A valine on one of the target's helices sits in the middle of this site, with the nanobody's CDR2 and CDR3 loops both closing around it. The target is hemerythrin from Terrisporobacter, possibly a single domain of it. All structures and changes in binding described here are computed, and none has been checked by experiment.

Target: MSGIELLMTEHKYVSRMLVVMRNACLNFMDNKKIDYDDFTKMIDFVKNFADNHHHKKEEIFLFNKMVEHLGETGKNVITHGMLVEHDLGRNYMRNLEEALNKYKNGDNEAGLDIIANAISYATLLENHIHKEDNVIFNFANRSLKEDVLQVIDKECFEYEEKNSSIREENIGILNFLEEKYI

Starting nanobody: QVQLVESGGGLVQPGGSLRLSCAASGFTFSSYAMGWFRQDPGKEREFVAALLWRYNVTAYADSVKGRFTISRDNAKNTLYLQMNNPKPEDTAVYYCARIAGSQFKVKVEEYGYWGQGTQVTVSS

In silico complex, binder last:
């Protein structure tokens, strides 16, 4: 399994969490009930797994190589596309946290911001993952030299070995939430 | 009105393969979660696999993980279950189903539209 294939398998875990988030928002809309601990777990998964584990490998090991080796096309796709979308996702999570805190403290209108930011994140990541899996990663595989791809493979799996507890803990969070929301 | 018609059932040897199909009509195929359930005589239907197209998310019962694959063809409005390495315990009537509501769920009570079923028999 290549480093890019590892990244694609991680997209499957992220996609499962997006469905959990959507179901949680639908439950909130239908029943006006929110479980703050569950939303905190969703945010923790996004920050710790999707962002600081998965996107960190993409940015440091794959995207840096694409910017270095694939000319203006690689630079533009990464700098003006993929990295902007990673930052937008981070913004949605910050806004979601703020909205949850305001709603918990009695700001009823913040309920709109909970739904808006959670669903905006889910929609952003759905489209982002589709572009990575079907376009960006194929471009990388086709255009990077084999020795560069082998370095990416090595770096991704070394990172995974050092940080395997992060993956396991966050998959546990995902499984827990799926039992409740799926 | 919603119609779901299963096909592709039959006799298969252990370690072989079989593909079930479910032709769907009467609704926007890509808008709803769909799944496969199975039932032994005298027992309740049990979950096998489900798919939500929007996020390309799948779920599988533990007993079939790694052996069965759910998929679809939106151009043909057809849901598939690829059954690899079937075991005698997989012998059942297999039903195609569509979610009743809007959420992705795996519990049988959340499914509101059902096909008539197709028999799969795995020889011992």
């Amino acid at each position: 399994m290549s480093g890019i294939e590892l990244l694609m398998t991680e997209h499957k875990y992220v996609s499962r969490m997006l469905v959990v988030m959507r179901n949680a928002c639908l439950n909130f809309m239908d029943n006006k009930k929110i479980d703050y601990d569950d939303f905190t777990k969703m945010i923790d998964f996004v920050k710790n797994f999707a962002d600081n584990h998965h996107h960190k490998k993409e940015e440091i090991f794959l995207f840096n190589k694409m910017v270095e080796h694939l000319g203006e096309t690689g630079k533009n796709v990464i700098t003006h596309g993929m990295l902007v979308e990673h930052d937008l996702g981070r913004n949605y999570m910050r806004n979601l946290e703020e909205a949850l805190n305001k709603y918990k403290n009695g700001d009823n209108e913040a309920g709109l911001d909970i739904i808006a930011n959670a669903i905006s994140y889910a929609t952003l990541l759905e489209n982002h993952i589709h572009k990575e899996d079907n376009v960006i990663f194929n471009f990388a595989n086709r255009s990077l030299k084999e020795d560069v791809l082998q370095v990416i493979d090595k770096e991704c799996f070394e990172y995974e070995e050092k940080n395997s507890s992060i993956r396991e803990e966050n998959i546990g969070i995902l499984n827990f939430l799926e039992e409740k929301y799926i | 009105q919603v119609q779901l018609v299963e096909s592709g059932g039959g006799l298969v040897q252990p370690g072989g393969s079989l593909r079930l199909s479910c032709a769907a009509s009467g609704f926007t195929f890509s808008s709803y979660a769909m799944g496969w359930f199975r039932q032994d005589p005298g027992k309740e239907r049990e979950f096998v696999a489900a798919l939500l197209w929007r996020y390309n998310v799948t779920a599988y019962a533990d007993s079939v993980k790694g052996r069965f694959t759910i998929s679809r063809d939106n151009a043909k409005n057809t849901l598939y279950l690829q059954m690899n390495n079937p075991k005698p315990e997989d012998t059942a009537v297999y039903y195609c189903a569509r979610i009743a509501g809007s959420q992705f769920k795996v519990k049988v009570e959340e499914y509101g539209y059902w096909g008539q079923g197709t028999q799969v028999t795995v020889s011992s």

Numbering runs sequentially along each chain and follows no antibody scheme. That central valine is the target's Val19, touched by the binder's Leu52, Tyr55 and Val57 from CDR2 and Phe104 from CDR3. Further along CDR3, Lys105 and Val106 reach the target's C-terminal Ile182. Each mutant is built on the baseline, the best design so far, and compared with it.

## Mutant 1

Computed against the starting design, R54G + Y55F + V106I is negative for binding. The binder's Arg54 forms a salt bridge with the target's Glu126, Tyr55 lies against Leu18, Val19 and Glu126, and Val106 rests on Ile182. The mutant has no reliable docked position. Glycine cannot make that bridge, a plausible cost, but the three swaps can't be separated.

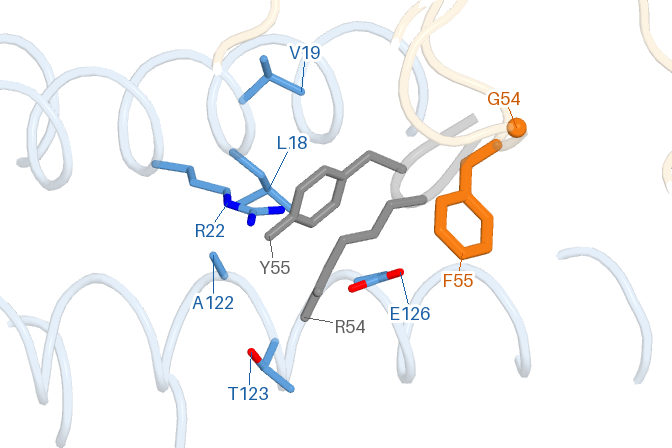
Y55F and R54G, overlaid on the earlier pose near the target's Leu18, Val19, Arg22 and Glu126, with old side chains gray, new ones orange and target residues blue. Here and below, any dashes link polar atoms that lie close in one sampled model; the text counts only contacts that most of the models share.

## Mutant 2

What S102N does to predicted binding is strengthen it. The binder's Ser102 only grazes the target's Leu26, whereas asparagine settles against it. The longer side chain probably fills a small gap while staying polar enough to face water. This becomes the baseline.

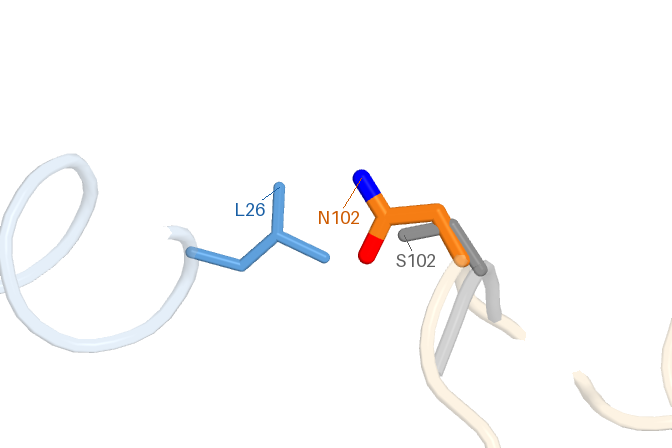
S102N beside the target's Leu26.

## Mutant 3

With R54K + F104T, predicted affinity drops sharply. The binder's Phe104 spans the target's Val19 and Ile182, and its backbone hydrogen-bonds to Asn23. No convincing complex emerges for the mutant. Threonine is probably too short to cover both hydrophobic residues, and lysine keeps Arg54's charge without its broad hydrogen-bonding head, so either could be responsible.

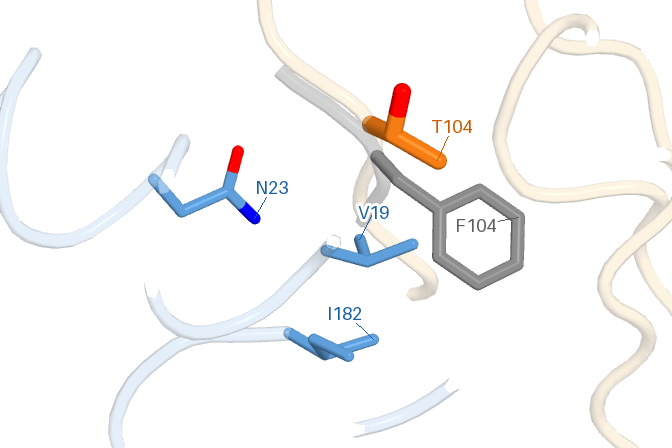
F104T with the target's Val19, Asn23 and Ile182.

## Mutant 4

The Y55T variant is predicted to bind about as strongly as the baseline. Tyr55 covers the target's Leu18, Val19, Arg22, Ala122 and Glu126, while threonine reaches only Glu126. The contacts don't explain why losing so much coverage costs so little. The baseline keeps tyrosine.

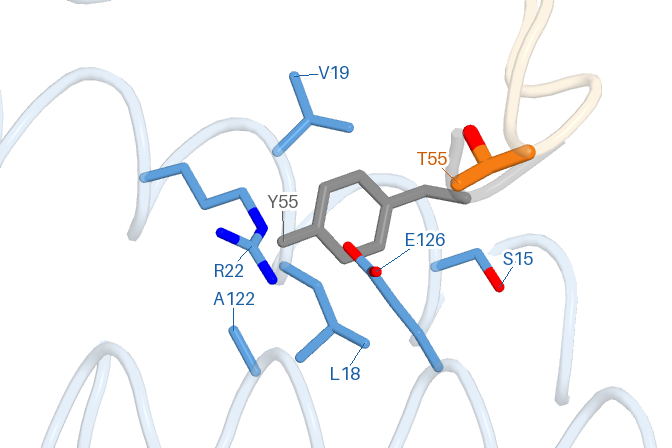
Y55T among the target's Leu18, Val19, Arg22, Ala122 and Glu126.

## Mutant 5

Computed against the baseline, W53N + R54Y + N102S is strongly negative for binding. The binder's Trp53 has no lasting contact to lose, but the other swaps remove the charge that pairs with the target's Glu126 and shorten the side chain on Leu26. The model can't place this mutant with confidence.

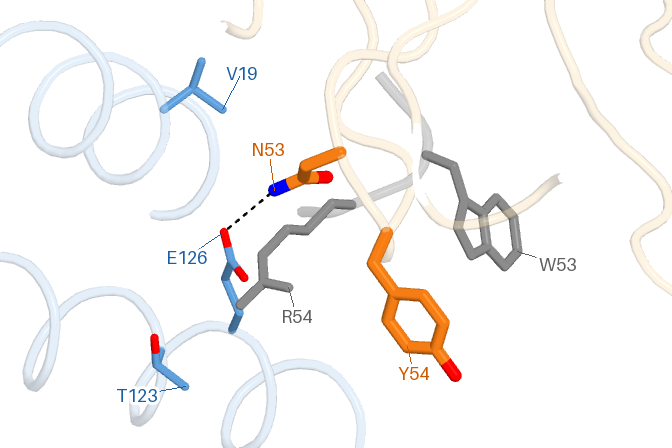
R54Y and W53N near the target's Val19, Thr123 and Glu126.

## Mutant 6

R54Y + N102S weakens predicted binding severely. The placement is again uncertain with Trp53 intact, so W53N isn't needed for the damage. Because the starting design docks with Ser102, suspicion falls mainly on R54Y, whose neutral ring cannot form a salt bridge with the target's Glu126.

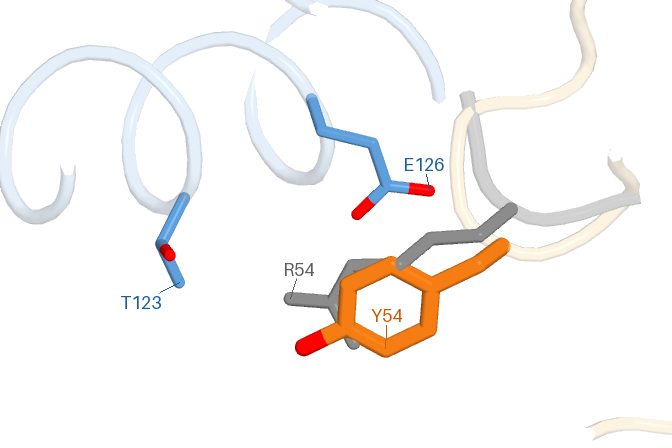
R54Y near the target's Thr123 and Glu126.

## Mutant 7

As a result of W53N + Y55F + E110D, predicted affinity increases. Phe55 covers the same target residues as tyrosine and adds a backbone hydrogen bond to Glu126, so the hydroxyl looks dispensable. The binder's Gln103 also regains a hydrogen bond to the backbone of the target's Asn23. Positions 53 and 110 make no consistent contact before or after, though indirect effects are possible. All three swaps enter the baseline.

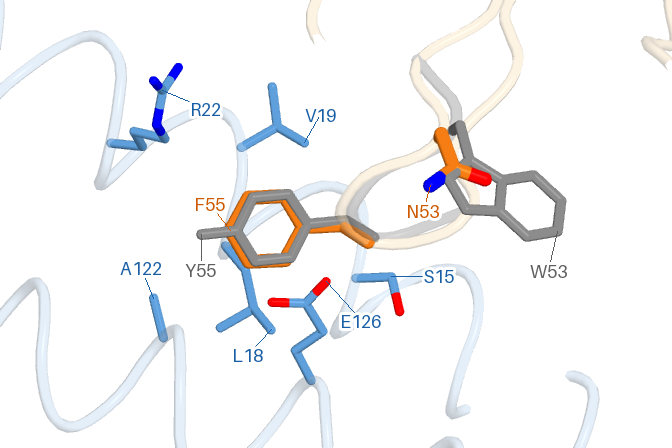
Y55F and W53N with the target's Leu18, Val19, Arg22, Ala122 and Glu126.

## Mutant 8

The N102D + K105L variant is expected to bind far less strongly than the baseline. In that baseline, Asn102 touches the target's Leu26 and hydrogen-bonds through its backbone to Arg22, while Lys105 hydrogen-bonds to the backbone of Tyr181 and leans on Ile182. The mutant finds no dependable pose. Aspartate puts a charge beside a leucine, and K105L removes a hydrogen-bonding amine; either may hurt.

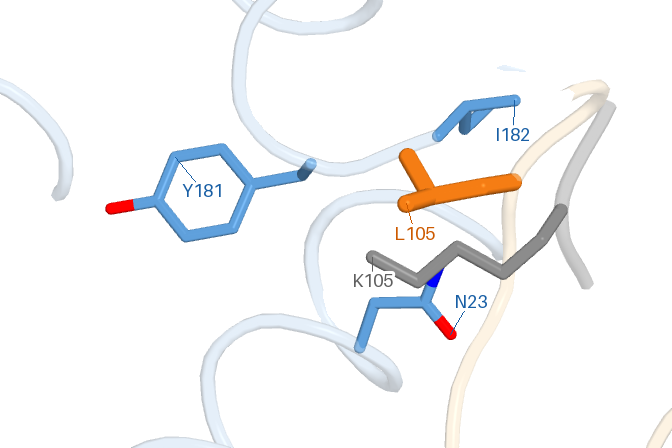
K105L, overlaid on the earlier pose near the target's Asn23, Tyr181 and Ile182.

## Mutant 9

Computed against the baseline, F55T is strongly negative for binding. Threonine keeps only a touch on the target's Glu126, giving up the ring's coverage and the backbone hydrogen bond. Next door, the binder's Arg54 loses its hydrogen bond to Thr123 and its packing against Glu126. Threonine was tolerated in mutant 4, so its cost seems to depend on the surrounding sequence, which now includes Asn53 and Asp110.

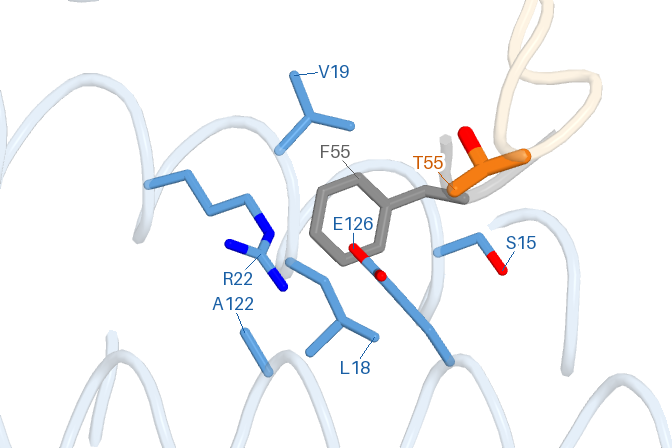
F55T among the target's Leu18, Val19, Arg22, Ala122 and Glu126.

## Mutant 10

What F55L + Q103E + F104W does to predicted binding is weaken it greatly. The binder's Gln103 lies on the target's Asn23 and Leu26 and hydrogen-bonds to Asn27. Glutamate there may be repelled by nearby Asp30, while the other swaps reshape both aromatic contacts with Val19. With no trustworthy complex, these remain guesses.

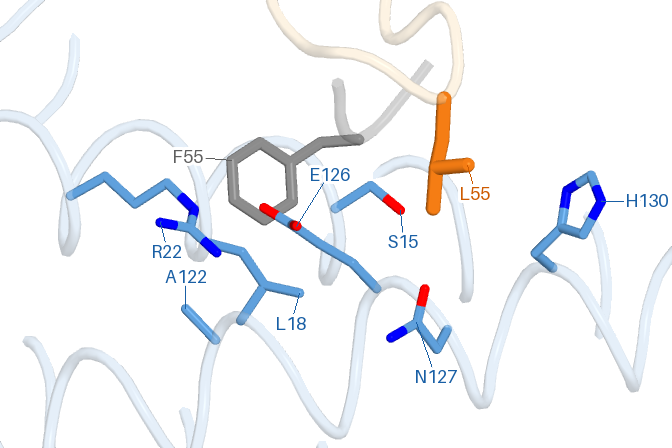
F55L near the target's Leu18, Arg22, Ala122 and Glu126.

## Mutant 11

With R54S + F55T + F104I, predicted affinity falls steeply, and the binding mode is unresolved. Serine cannot reproduce Arg54's salt bridge to the target's Glu126, and both rings on Val19 are gone. F55T alone is already costly on this baseline, so we learn little about the other two.

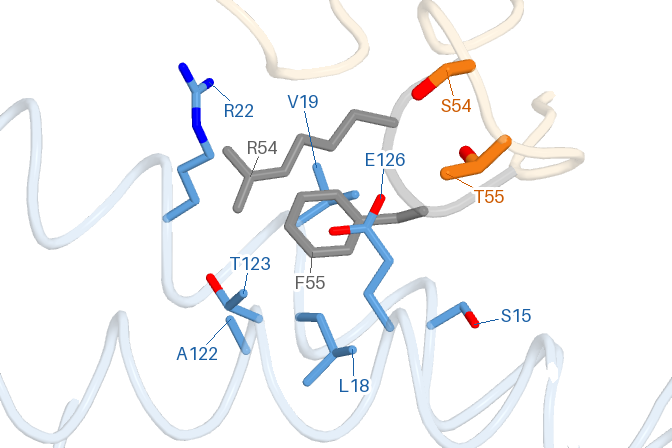
F55T and R54S, overlaid on the earlier pose near the target's Val19, Arg22, Thr123 and Glu126.

## Mutant 12

The L52F + R54N + N102G variant is modelled as binding much less strongly than the baseline. The binder's Leu52 only brushes the target's Val19, and without a credible pose we can't see what phenylalanine does there. The other swaps remove the charge facing Glu126 and the side chain on Leu26, both plausible losses.

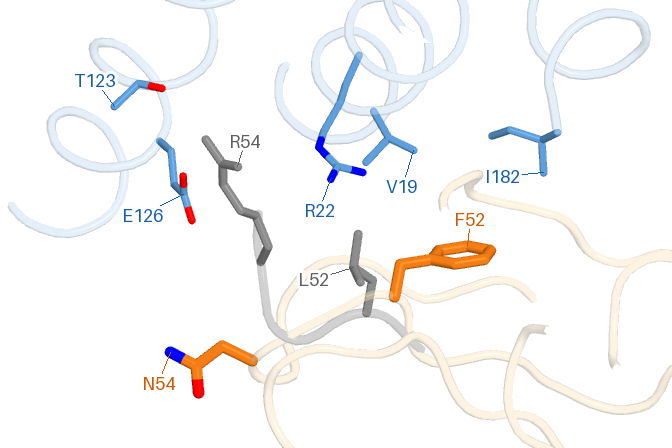
R54N and L52F, overlaid on the earlier pose near the target's Val19, Arg22 and Glu126.

## Mutant 13

Computed against the baseline, F104H + K105E + K107T is heavily negative for binding, with no settled pose. Histidine is a more polar partner than Phe104 for the target's Val19 and Ile182. The binder also loses Lys105, which bonds to Tyr181's backbone, and Lys107, which skims Glu179 and Ile182. A more negative loop may suit this acidic stretch of the target poorly.

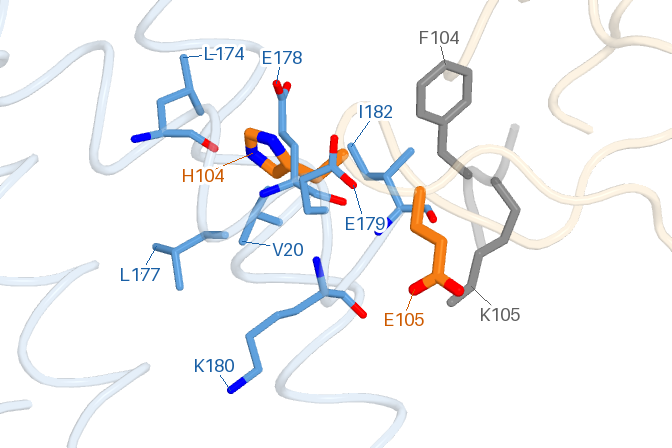
F104H and K105E, overlaid on the earlier pose near the target's Val20, Glu178, Glu179 and Ile182.

## Mutant 14

N102W + F104Y weakens predicted binding considerably, leaving the docking ambiguous. Tryptophan may be too bulky for Asn102's place by the target's Leu26, and tyrosine adds a hydroxyl that could be awkward to bury between Val19 and Ile182. Neither is tested alone.

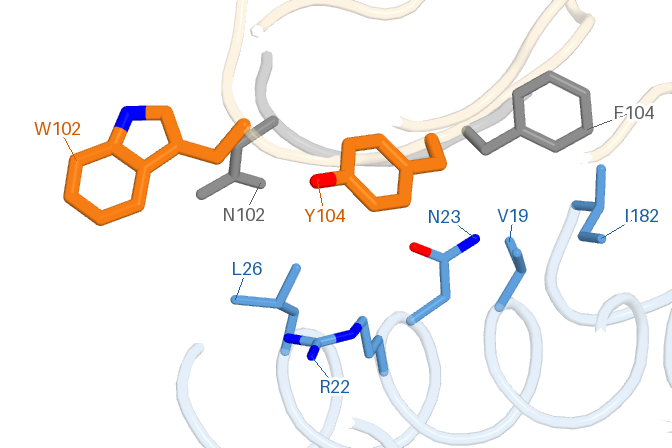
F104Y and N102W with the target's Val19, Asn23, Leu26 and Ile182.

## Mutant 15

As a result of K107Y, predicted affinity decreases sharply. The binder's Lys107 makes only glancing contact with the target's Glu179 and Ile182, yet this single swap leaves no reliable pose. Such light contacts don't explain it; longer-range charge attraction or the shape of CDR3 may be involved.

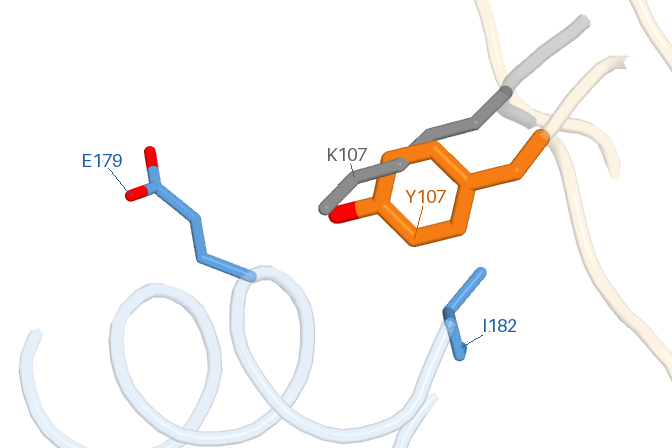
K107Y near the target's Glu179 and Ile182.

## Mutant 16

The L52Y + Q103K variant is predicted to bind more strongly than the baseline. Where Leu52 hardly reaches the target's Val19, Tyr52 hydrogen-bonds to Arg22. Lys103 gives up glutamine's bond to the Asn23 backbone, but still lies along Asn23 and Leu26, still bonds to Asn27, and adds a salt bridge to Asp30. Lysine's long stem and charged tip seem well matched to that surface, though either swap could supply the gain. Both join the baseline.

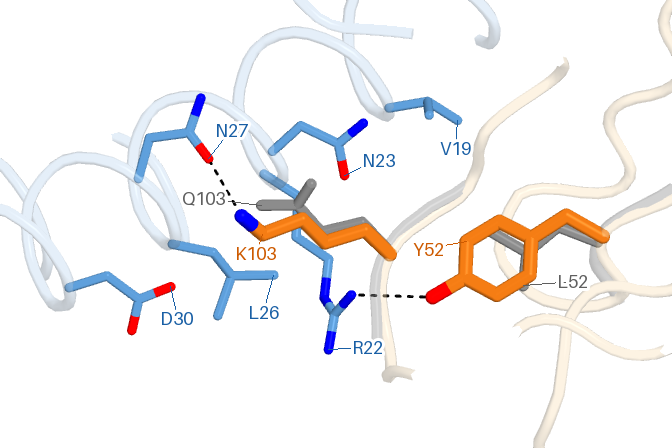
Q103K and L52Y with the target's Val19, Arg22, Leu26, Asn27 and Asp30.

## Mutant 17

Computed against the baseline, N53W + F55T is positive for binding. Trp53 makes no stable target contact, and Thr55 again touches only Glu126. The binder's Tyr52 trades its hydrogen bond to Arg22 for packing on Val19. Arg54 now lies against the target's Arg22, losing both its Glu126 salt bridge and its Thr123 bond.

These contacts don't readily explain a gain. Tyr52 may be covering for the missing ring, and Trp53, also present in mutant 4, may help the loop accommodate threonine. Both swaps are carried forward.

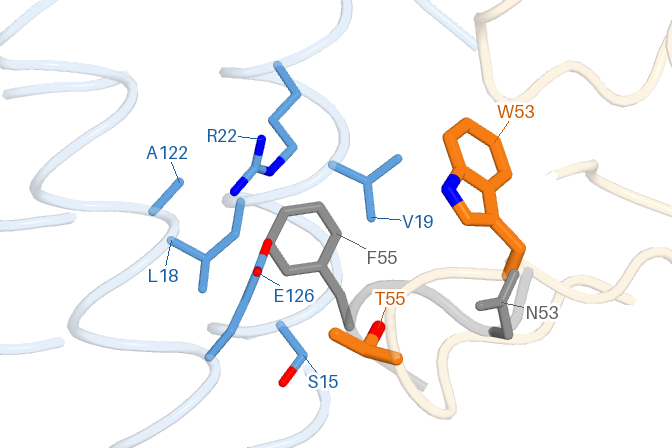
F55T and N53W with the target's Leu18, Val19, Arg22, Ala122 and Glu126.

## Mutant 18

What T55R + V57Y + F104Y does to predicted binding is weaken it drastically. The binder's Val57 nestles against the target's Ser15, Arg16 and Val19, where tyrosine may not fit. Arg55 adds positive charge near the target's Arg22, and Tyr104 again brings a hydroxyl to a hydrophobic contact. No clear pose remains to tell these apart.

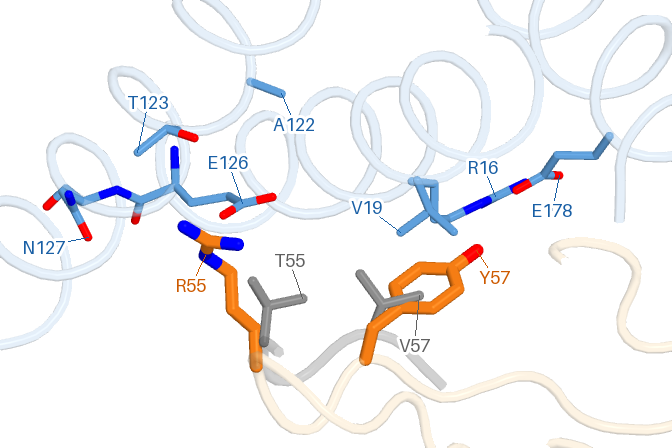
V57Y and T55R, overlaid on the earlier pose near the target's Arg16, Val19 and Glu126.

## What this target wants

The best design overall is mutant 17, which carries L52Y + Y55T + S102N + Q103K + E110D relative to the start. It is predicted to bind far better than the start, with a confidently modelled interface.

Final nanobody: QVQLVESGGGLVQPGGSLRLSCAASGFTFSSYAMGWFRQDPGKEREFVAALYWRTNVTAYADSVKGRFTISRDNAKNTLYLQMNNPKPEDTAVYYCARIAGNKFKVKVEDYGYWGQGTQVTVSS

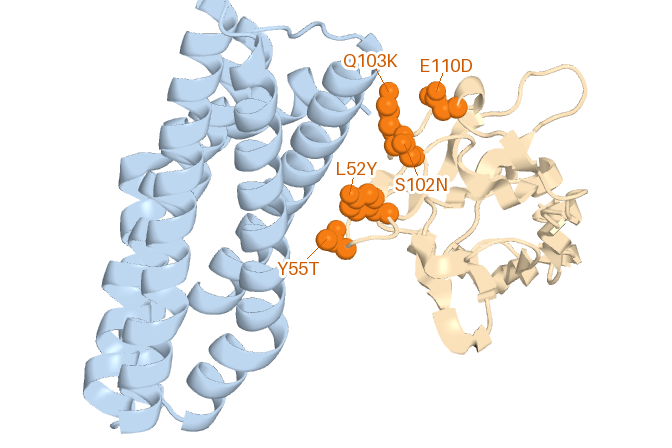
The final complex, with the target pale blue, the binder pale orange and side chains that differ from the start as orange spheres.

The predictions favor covering the target's Val19 and Ile182 with hydrophobic surface: Tyr52 and Val57 on the former, Val106 on the latter, and Phe104 across both. They also favor a modest side chain, Asn102, against Leu26, a long positive one, Lys103, reaching Asn27 and Asp30, and Lys105 bonding to the Tyr181 backbone.

Keep Arg54 and Phe104. Every mutant replacing either fares worse in the predictions, although always alongside other swaps. Arg54 ends up against the target's Arg22 and Glu126 without its salt bridge, so its value may lie partly in its length and shape. Position 55 depends on context: threonine is accepted in the designs with Trp53 but costly in the one where it is the only change to an Asn53 baseline.

The predictions argue against tyrosine at 107 and, more tentatively, against acidic residues at 102, 103 and 105 or bulky rings at 57 and 102.